# Tuning an antibody against a TNase-like protein

The target is a TNase-like domain-containing protein from Candidatus Bathyarchaeota archaeon.

Target sequence: MRDLPRRATVVKVDDAATFIIRPNMAVKLAGIQAPPMGTEESRRAKAELERLLLRKKVEFETREWDRLGRSIAFVRIDGVDVNKAMEEFLESLRSESP

Starting antibody Fv, numbered sequentially along each chain: VH: QVQLVESGGGVVQPGRSLRLSCAASGFTINDYTMHWVRQAPGKGLEWVAVMVRGVDLADYVDSVKGRFTISRDNSKNTLYLQMNRLRAEDTAVYYCARSLYYYGEDDESNPTQGMDVWGQGTTVTVSS VL: DIQMTQSPSSLSASVGDRVTITCRASQGINRALGWYQQKPGKAPKRLIYAANKLDSGVPSRFSGSGSGTEFTLTISSVQPEDFVTYYCLQLYDDPFTFGGGTKVEIK

Predicted structure:
């Protein structure tokens, strides 16, 4: 019963869980909590999402909408789950913490 | 001519390593999502690993996670599968394949739709 | 993970018969399903992509249908070269998964 995936090119990454596909349109990775702003984890996680998505065409399926009407979505590139990849990356950062 | 050619298979003992190569010709390997698929003797096809086009994003079937690593060398137009700590159940013919992906400009264009080009396969036998 | 249940595992047919093979996905995969043919000793060959689109050079006797969780491959009039093995593959979500295969045998 899900809508077909939409496709868009990522023009900017705001944080480890949020990217921009055009002015005033943000998409959030469902199930991903960005690390607190200003931490090294936040910087590294944002950089990882940039590495994966920036200037790439992605597929996204909206799971729900937030209060601002932004899509909270499952995000894939060629069927490969970006949400899972970021979850694993964030987990690896936490295992490095002293 | 679009072609994939695997090499590097052989007979090895359990616990050893092998690296498979998949040389691409007729297209730029980085423009396509690449896969390894294996087939044990007398068995069906099993997807093993993927490397996403244009980015080093990969995933693996659970049975090989932590042991196998897929990688791509764009300068050689070649895909690799590094197979460590090989087990008897890894015995198979290993194929590389590319995914055909369609980005239409229409609403909700179809997702990437399958493995349109396959190599001939290379055989890995893991036995005592 | 998405399980693909392919049935039957084998079937017998005579030349000219209509053959139907099914795959069921454990969750919705939209149309991200392909059908592959494999002759003995050879690499698989794609027949159908996006559930119902015929690959270039594939005979029109092959057709695919379905969306969501249920998919079929139909051979309208099976020919001698069609007595081989067929697989479905989902490419909706990793890990990607093949069905168990269907061997089509001559009666």
């Amino acid at each position: 019963m899900r809508d077909l995936p939409r496709r868009a090119t990522v023009v900017k990454v705001d944080d480890a869980a949020t990217f921009i596909i055009r002015p005033n349109m943000a998409v959030k990775l469902a199930g991903i909590q960005a690390p607190p702003m200003g931490t090294e984890e936040s910087r590294r996680a944002k950089a990882e999402l940039e590495r994966l998505l920036l200037r790439k065409k992605v597929e996204f399926e909206t799971r729900e909408w937030d209060r601002l009407g932004r899509s909270i979505a499952f995000v894939r590139i060629d069927g490969v789950d970006v949400n899972k990849a970021m979850e694993e990356f964030l987990e690896s950062l936490r295992s490095e913490s002293p | 001519q679009v072609q994939l050619v695997e090499s590097g298979g052989g007979v090895v003992q359990p616990g050893r390593s092998l690296r498979l190569s998949c040389a691409a010709s007729g297209f730029t390997i980085n423009d396509y999502t690449m896969h390894w698929v294996r087939q044990a003797p007398g068995k069906g096809l099993e997807w093993v690993a993927v490397m996403v086009r244009g980015v080093d994003l990969a995933d693996y079937v659970d049975s090989v996670k932590g042991r196998f690593t897929i990688s791509r060398d764009n300068s050689k137009n070649t895909l690799y599968l590094q197979m460590n700590r090989l087990r008897a159940e890894d015995t198979a013919v290993y194929y590389c394949a590319r995914s055909l992906y369609y980005y239409g400009e229409d609403d909700e264009s179809n997702p990437t739709q399958g493995m349109d080009v396959w190599g001939q396969g290379t055989t890995v036998t893991v036995s005592s | 993970d998405i399980q693909m249940t392919q049935s039957p595992s084998s079937l017998s047919a005579s030349v000219g018969d209509r053959v139907t093979i099914t795959c069921r996905a454990s969750q919705g995969i939209n149309r991200a399903l392909g059908w592959y043919q494999q002759k003995p000793g050879k690499a698989p060959k794609r027949l159908i992509y996006a559930a119902n689109k015929l690959d270039s050079g594939v005979p029109s006797r092959f057709s695919g249908s379905g969306s969501g969780t249920e998919f079929t491959l139909t051979i309208s009039s099976v020919q001698p070269e069609d007595f081989v093995t067929y697989y479905c593959l989902q490419l909706y979500d990793d890990p990607f998964t093949f069905g168990g295969g269907t061997k089509v045998e001559i009666k």

All structures and binding changes described here are a computational model's predictions, not experimental observations.

## The CDR-H3 and CDR-L3 loops

The first variant makes the heavy-chain change Thr112Arg in CDR-H3, and predicted binding is essentially unchanged. The threonine has no lasting contact with the target. The arginine reaches far enough to form a salt bridge with target Glu59 and rest against Gly79, but it also approaches the positive charge of target Arg76. Attraction and repulsion may cancel. The starting sequence remains the working design, the one each new change is made on and compared with.

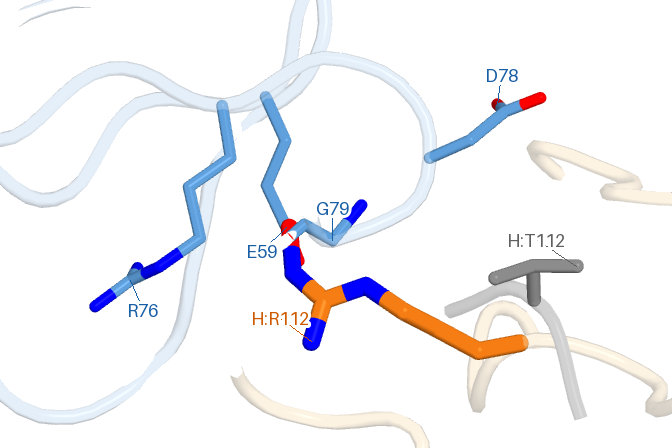
Heavy-chain Thr112Arg beside target Glu59, Arg76 and Gly79, with the old side chain in gray, the new one in orange and target residues in blue. The close-ups each come from a single predicted structure, whose polar contacts are dashed; some don't hold up in repeat predictions, and the text doesn't count them.

Light-chain Phe96Tyr, in CDR-L3, is predicted to bind far worse. The phenylalanine lies against target Gly79 and Val80, while the tyrosine variant cannot be placed reliably on the target. Tyrosine adds only a hydroxyl, which suggests that this spot lacks either the room or a hydrogen-bonding partner for it.

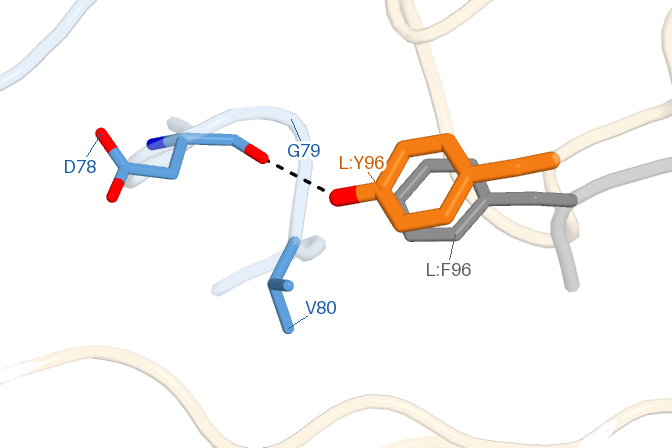
Light-chain Phe96Tyr with target Asp78, Gly79 and Val80.

With heavy-chain Tyr103Asp, in CDR-H3, predicted binding is improved. The tyrosine leans on target Arg7 and Lys57, and the aspartate keeps only the Lys57 contact. Both target residues are positively charged, so a small acidic side chain may suit the area better than an aromatic ring, although no salt bridge appears. Asp103 joins the working design.

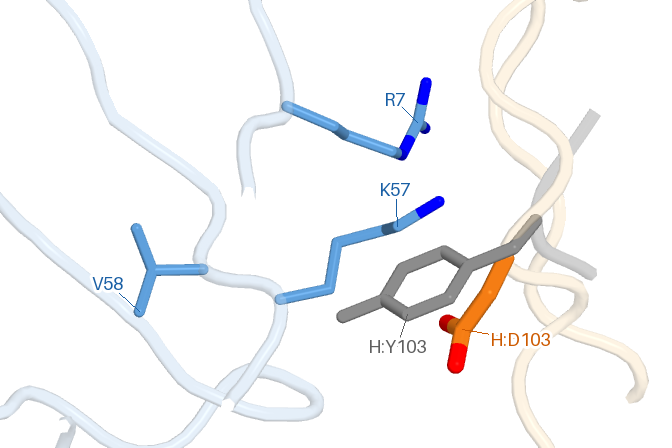
Heavy-chain Tyr103Asp with target Arg7, Lys57 and Val58.

Back in CDR-L3, light-chain Asp94Asn reduces predicted binding. Both residues make a backbone-to-backbone hydrogen bond with target Gly79, touch Val80 and hydrogen-bond to the backbone of Asp81. These contacts do not explain the difference, though the lost negative charge could matter with target Arg76 and Lys84 in the neighborhood.

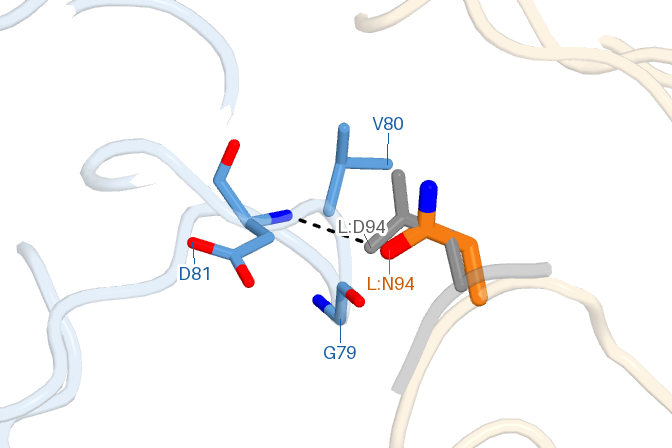
Light-chain Asp94Asn with target Gly79, Val80 and Asp81.

Next door, light-chain Pro95Thr is predicted to destabilize the complex strongly. Neither residue is in sustained contact with the target, but the surrounding loop loses its hold on target Arg76: light-chain Tyr92 no longer lies against it, and light-chain Asp93 gives up its salt bridge. Light-chain Asn30 picks up a contact with target Leu4. Proline restricts the backbone, so it probably keeps CDR-L3 in a shape that presents its neighbors to the target.

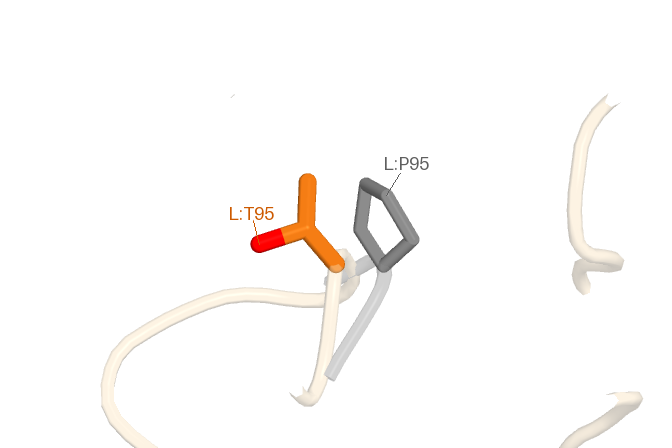
Light-chain Pro95Thr, with the old binder laid onto the new pose and no target residue close enough to draw.

Light-chain Pro95Gly is predicted to bind worse than the working design, though the loss is smaller than with threonine. Glycine makes no lasting target contact either. Light-chain Tyr92 trades its packing against target Arg76 for Arg2, but this time the salt bridge from light-chain Asp93 survives. That may account for the milder result, and both variants fit a structural role for the proline.

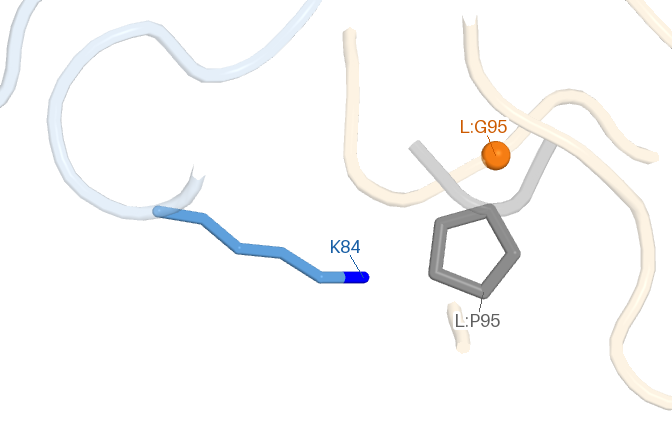
Light-chain Pro95Gly with target Lys84.

## The heavy chain around target Asp78 and Leu52

Heavy-chain Tyr101Phe, in CDR-H3, leaves predicted binding about the same. Removing the hydroxyl removes a hydrogen bond to the backbone of target Asp78, while the ring still rests on that residue. The bond seems to add little, as can happen when water is an equally good partner. The working design keeps its tyrosine.

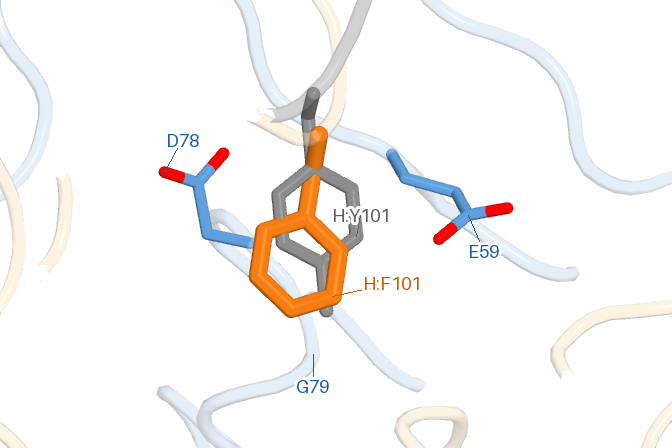
Heavy-chain Tyr101Phe with target Glu59, Asp78 and Gly79.

In CDR-H2, heavy-chain Val55Tyr sharply reduces predicted binding. The valine nestles against Arg51 and Leu52 on a target helix, as well as Lys56, whereas the tyrosine touches only Lys56. Its neighbors gain contacts, including a salt bridge from heavy-chain Asp56 to target Arg51, without making up the loss. The large ring likely cannot fit against the helix as the compact valine does.

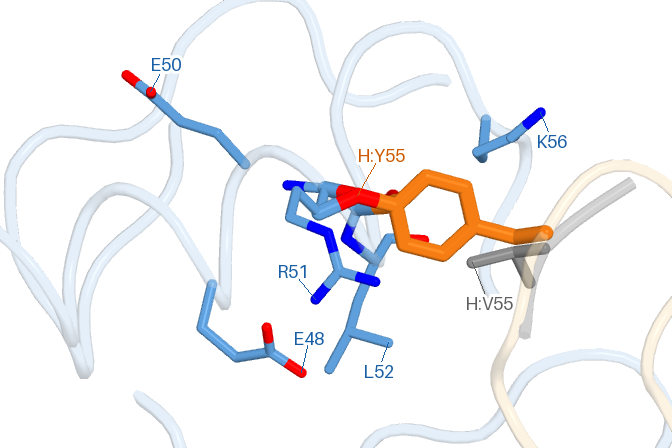
Heavy-chain Val55Tyr with target residues including Arg51, Leu52 and Lys56.

Heavy-chain Arg53Gln, in the same loop, is predicted to bind much worse. The arginine lies along target Asp78 and forms a salt bridge with it. Glutamine, shorter and neutral, only grazes target Lys56, Ile77 and Asp78. The charge pair appears to be one of the anchors of this interface.

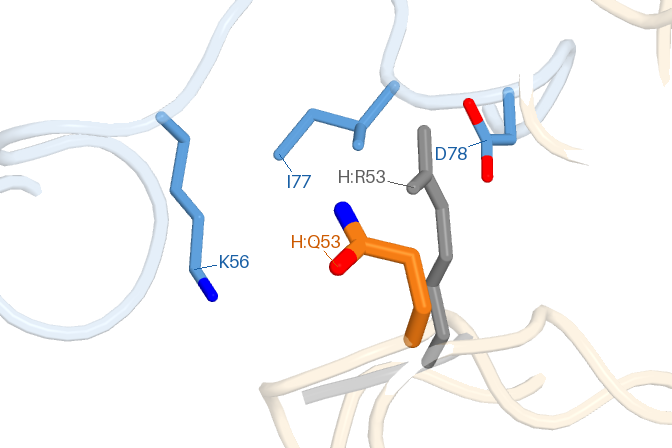
Heavy-chain Arg53Gln with target Lys56, Ile77 and Asp78.

The CDR-H1 change, heavy-chain Thr33Phe, is predicted to destabilize the complex severely. The threonine hydrogen-bonds to target Asp78, and with phenylalanine the model finds no dependable arrangement of the partners. A plausible reading is that the ring both removes a partner for the aspartate and crowds a site suited to a small residue.

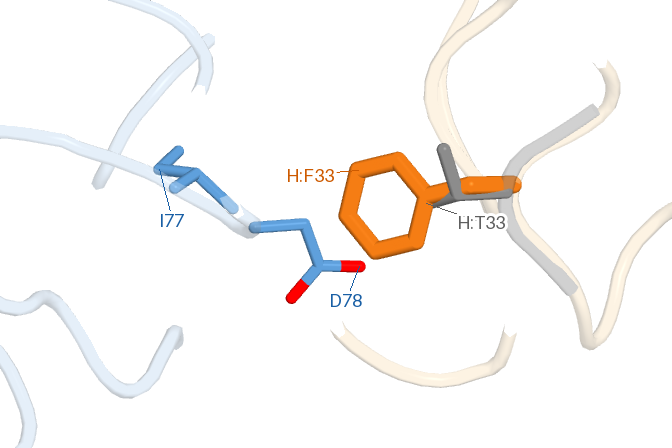
Heavy-chain Thr33Phe laid onto the earlier design's pose, with target Ile77 and Asp78.

## Light-chain positions near target Asp81 and Leu4

With light-chain Asp94Glu, predicted binding is reduced. Glutamate preserves the charge and the contacts with target Gly79, Val80 and Asp81, but the longer side chain brings its negative charge close to that of Asp81. Repulsion may contribute, though the aspartate has the same close approach in the starting design. Together with the asparagine variant, this suggests that both charge and length matter here.

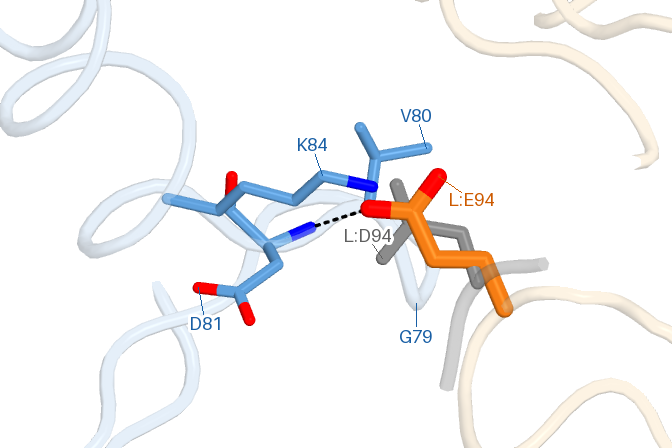
Light-chain Asp94Glu with target Gly79, Val80, Asp81 and Lys84.

Light-chain Asn30Ala, in CDR-L1, makes no appreciable difference to predicted binding. In the working design the asparagine has no persistent target contact, and alanine merely brushes target Leu4. Light-chain Tyr92 gains a contact with target Pro5. The asparagine's amide seems to be doing little, and the change is not carried forward.

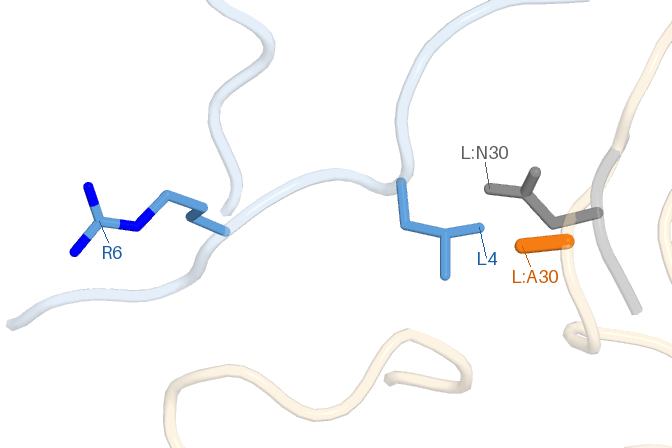
Light-chain Asn30Ala with target Leu4 and Arg6.

## Heavy-chain contacts with target Lys57 and Asp78

Heavy-chain Asp103Gly greatly reduces predicted binding. The aspartate sits against target Lys57, while the glycine variant yields no trustworthy bound structure. The earlier gain at this position therefore probably involves more than shedding the tyrosine's bulk. Unlike either tyrosine or aspartate, glycine offers Lys57 no side chain, and it may also make CDR-H3 too flexible.

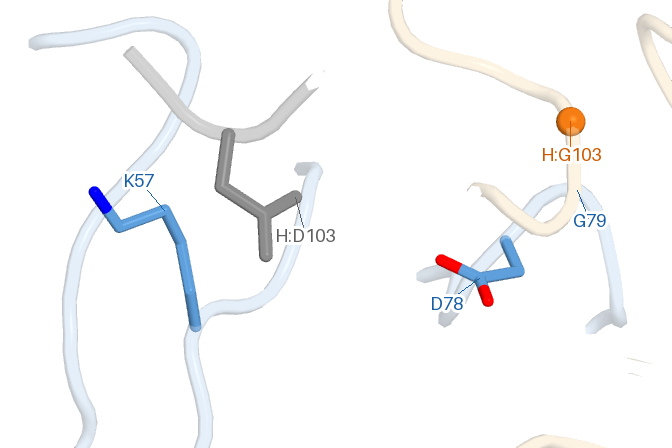
Heavy-chain Asp103Gly laid onto the earlier design's pose, with target Lys57, Asp78 and Gly79.

The heavy-chain Thr33Tyr variant is predicted to bind far worse. As with phenylalanine, its position on the target is too uncertain to read contacts from. Tyrosine does have a hydroxyl, but at the far end of a ring it is unlikely to reproduce the threonine's hydrogen bond to target Asp78. Both results point to limited space at this position.

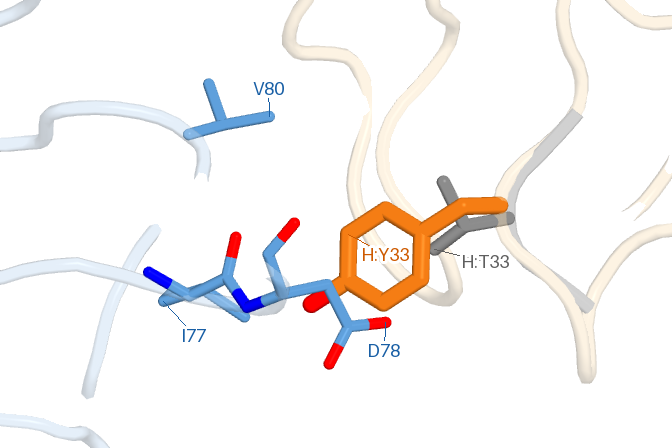
Heavy-chain Thr33Tyr laid onto the earlier design's pose, with target Ile77, Asp78 and Val80.

## From the target's N-terminus to Arg76 and Asp78

Light-chain Asn30Tyr is predicted to stabilize the complex. Where the asparagine makes no lasting contact, the tyrosine lies along target Arg2, Asp3, Leu4 and Pro5, and both touches and hydrogen-bonds to Glu61. Other contacts form with it: light-chain Ser67 hydrogen-bonds to target Asp3, heavy-chain Asn110 meets target Leu4, and heavy-chain Tyr102 makes a backbone hydrogen bond with target Arg7. The ring seems to span a gap that asparagine and alanine leave open. Tyr30 enters the working design.

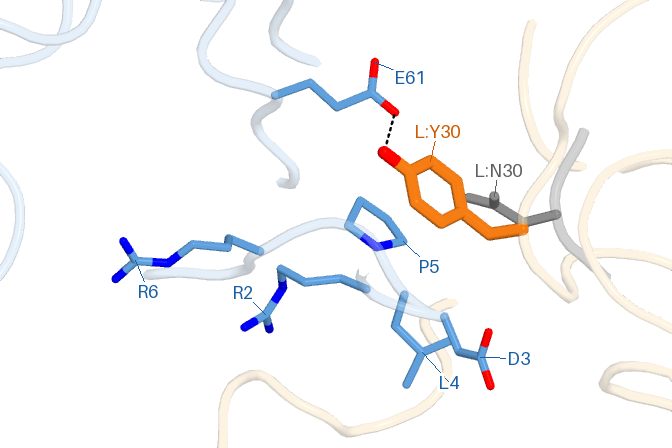
Light-chain Asn30Tyr with target Arg2 through Arg6 and Glu61.

Heavy-chain Tyr101Met leaves predicted binding roughly unchanged. Like phenylalanine earlier, methionine stays against target Asp78 but loses the hydrogen bond to its backbone. Elsewhere, heavy-chain Lys65 gains a salt bridge with target Glu88, while the new hydrogen bonds to target Asp3 and Arg7 disappear. A sizable side chain covering Asp78 appears to be enough, aromatic or not. The working design retains Tyr101.

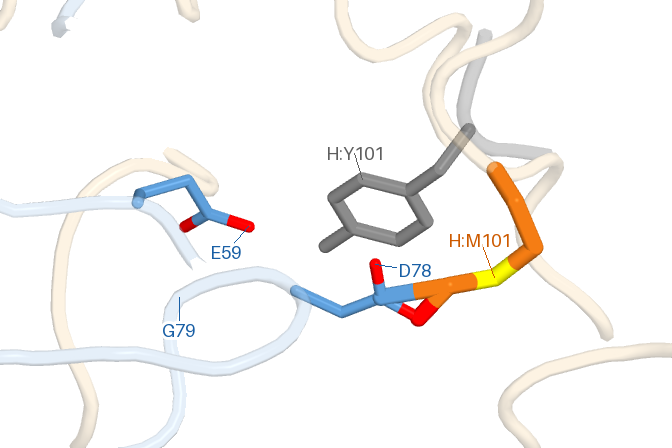
Heavy-chain Tyr101Met with target Glu59, Asp78 and Gly79.

In CDR-L3, light-chain Tyr92Val is predicted to bind better. The tyrosine presses against target Glu61 and Arg76 and hydrogen-bonds to both, whereas valine only skims Arg2, Arg76 and Gly79, so its own contacts do not explain the gain. Around it, however, target Arg2 acquires a backbone hydrogen bond with light-chain Gly28, a hydrogen bond with light-chain Tyr30 and a salt bridge with light-chain Asp93. Some heavy-chain contacts with target Leu4, Arg7 and Arg51 are lost. The smaller residue may make room for Arg2 to settle against the light chain, and Val92 is kept.

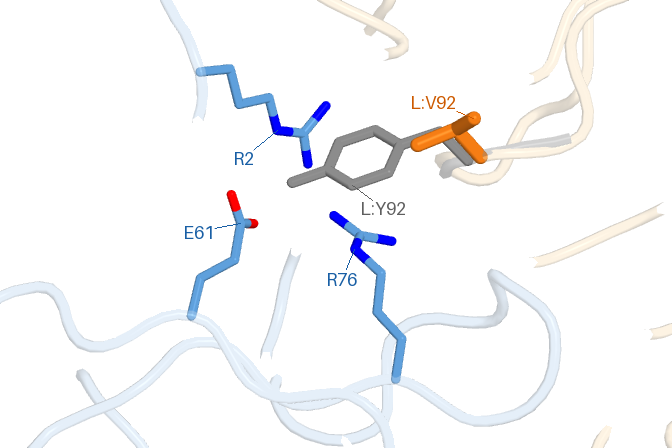
Light-chain Tyr92Val with target Arg2, Glu61 and Arg76.

## The interface as a whole

The best design combines heavy-chain Tyr103Asp with light-chain Asn30Tyr and Tyr92Val. It is predicted to bind far better than the starting antibody, and its interface is modelled with confidence.

Final sequence: VH: QVQLVESGGGVVQPGRSLRLSCAASGFTINDYTMHWVRQAPGKGLEWVAVMVRGVDLADYVDSVKGRFTISRDNSKNTLYLQMNRLRAEDTAVYYCARSLYYDGEDDESNPTQGMDVWGQGTTVTVSS VL: DIQMTQSPSSLSASVGDRVTITCRASQGIYRALGWYQQKPGKAPKRLIYAANKLDSGVPSRFSGSGSGTEFTLTISSVQPEDFVTYYCLQLVDDPFTFGGGTKVEIK

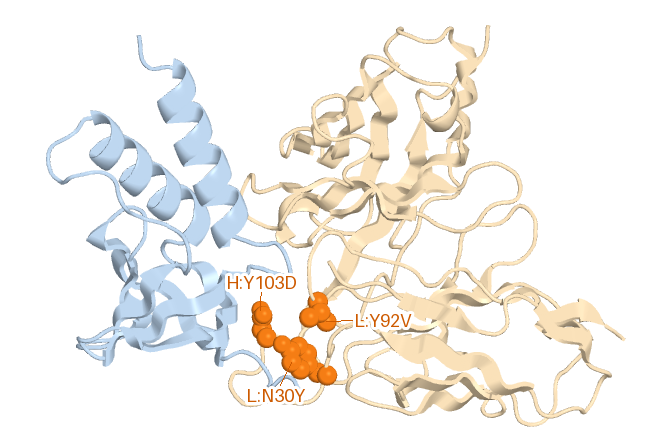
The whole final complex, with the target in pale blue, the binder in pale orange and the side chains that differ from the start as orange spheres.

The predictions favor a binder built around the target loop from Ile77 to Asp81. Target Asp78 is best served by a positive charge at heavy-chain position 53 and a small hydrogen-bonding residue at heavy-chain 33, with tyrosine, phenylalanine or methionine covering it from heavy-chain 101. Target Val80 is surrounded by nonpolar side chains: heavy-chain Val50, Val52 and Leu57, and light-chain Phe96. Light-chain Asp94 hydrogen-bonds along the target loop's backbone, probably helped by the shape that Pro95 gives CDR-L3.

Around this core, the predictions favor a compact hydrophobic residue at heavy-chain 55 against target Leu52, and an aspartate at heavy-chain 103 near target Lys57. On the light chain they favor a tyrosine at 30 to reach the target's N-terminus and, with that in place, a smaller residue such as valine at 92, alongside Asp93 pairing with target Arg2 and Arg76.

The changes to avoid on the heavy chain are aromatic rings at 33 and 55, a neutral replacement for Arg53, and glycine at 103. On the light chain, predicted binding suffers from adding a hydroxyl to Phe96, altering the charge or length of Asp94, or replacing Pro95.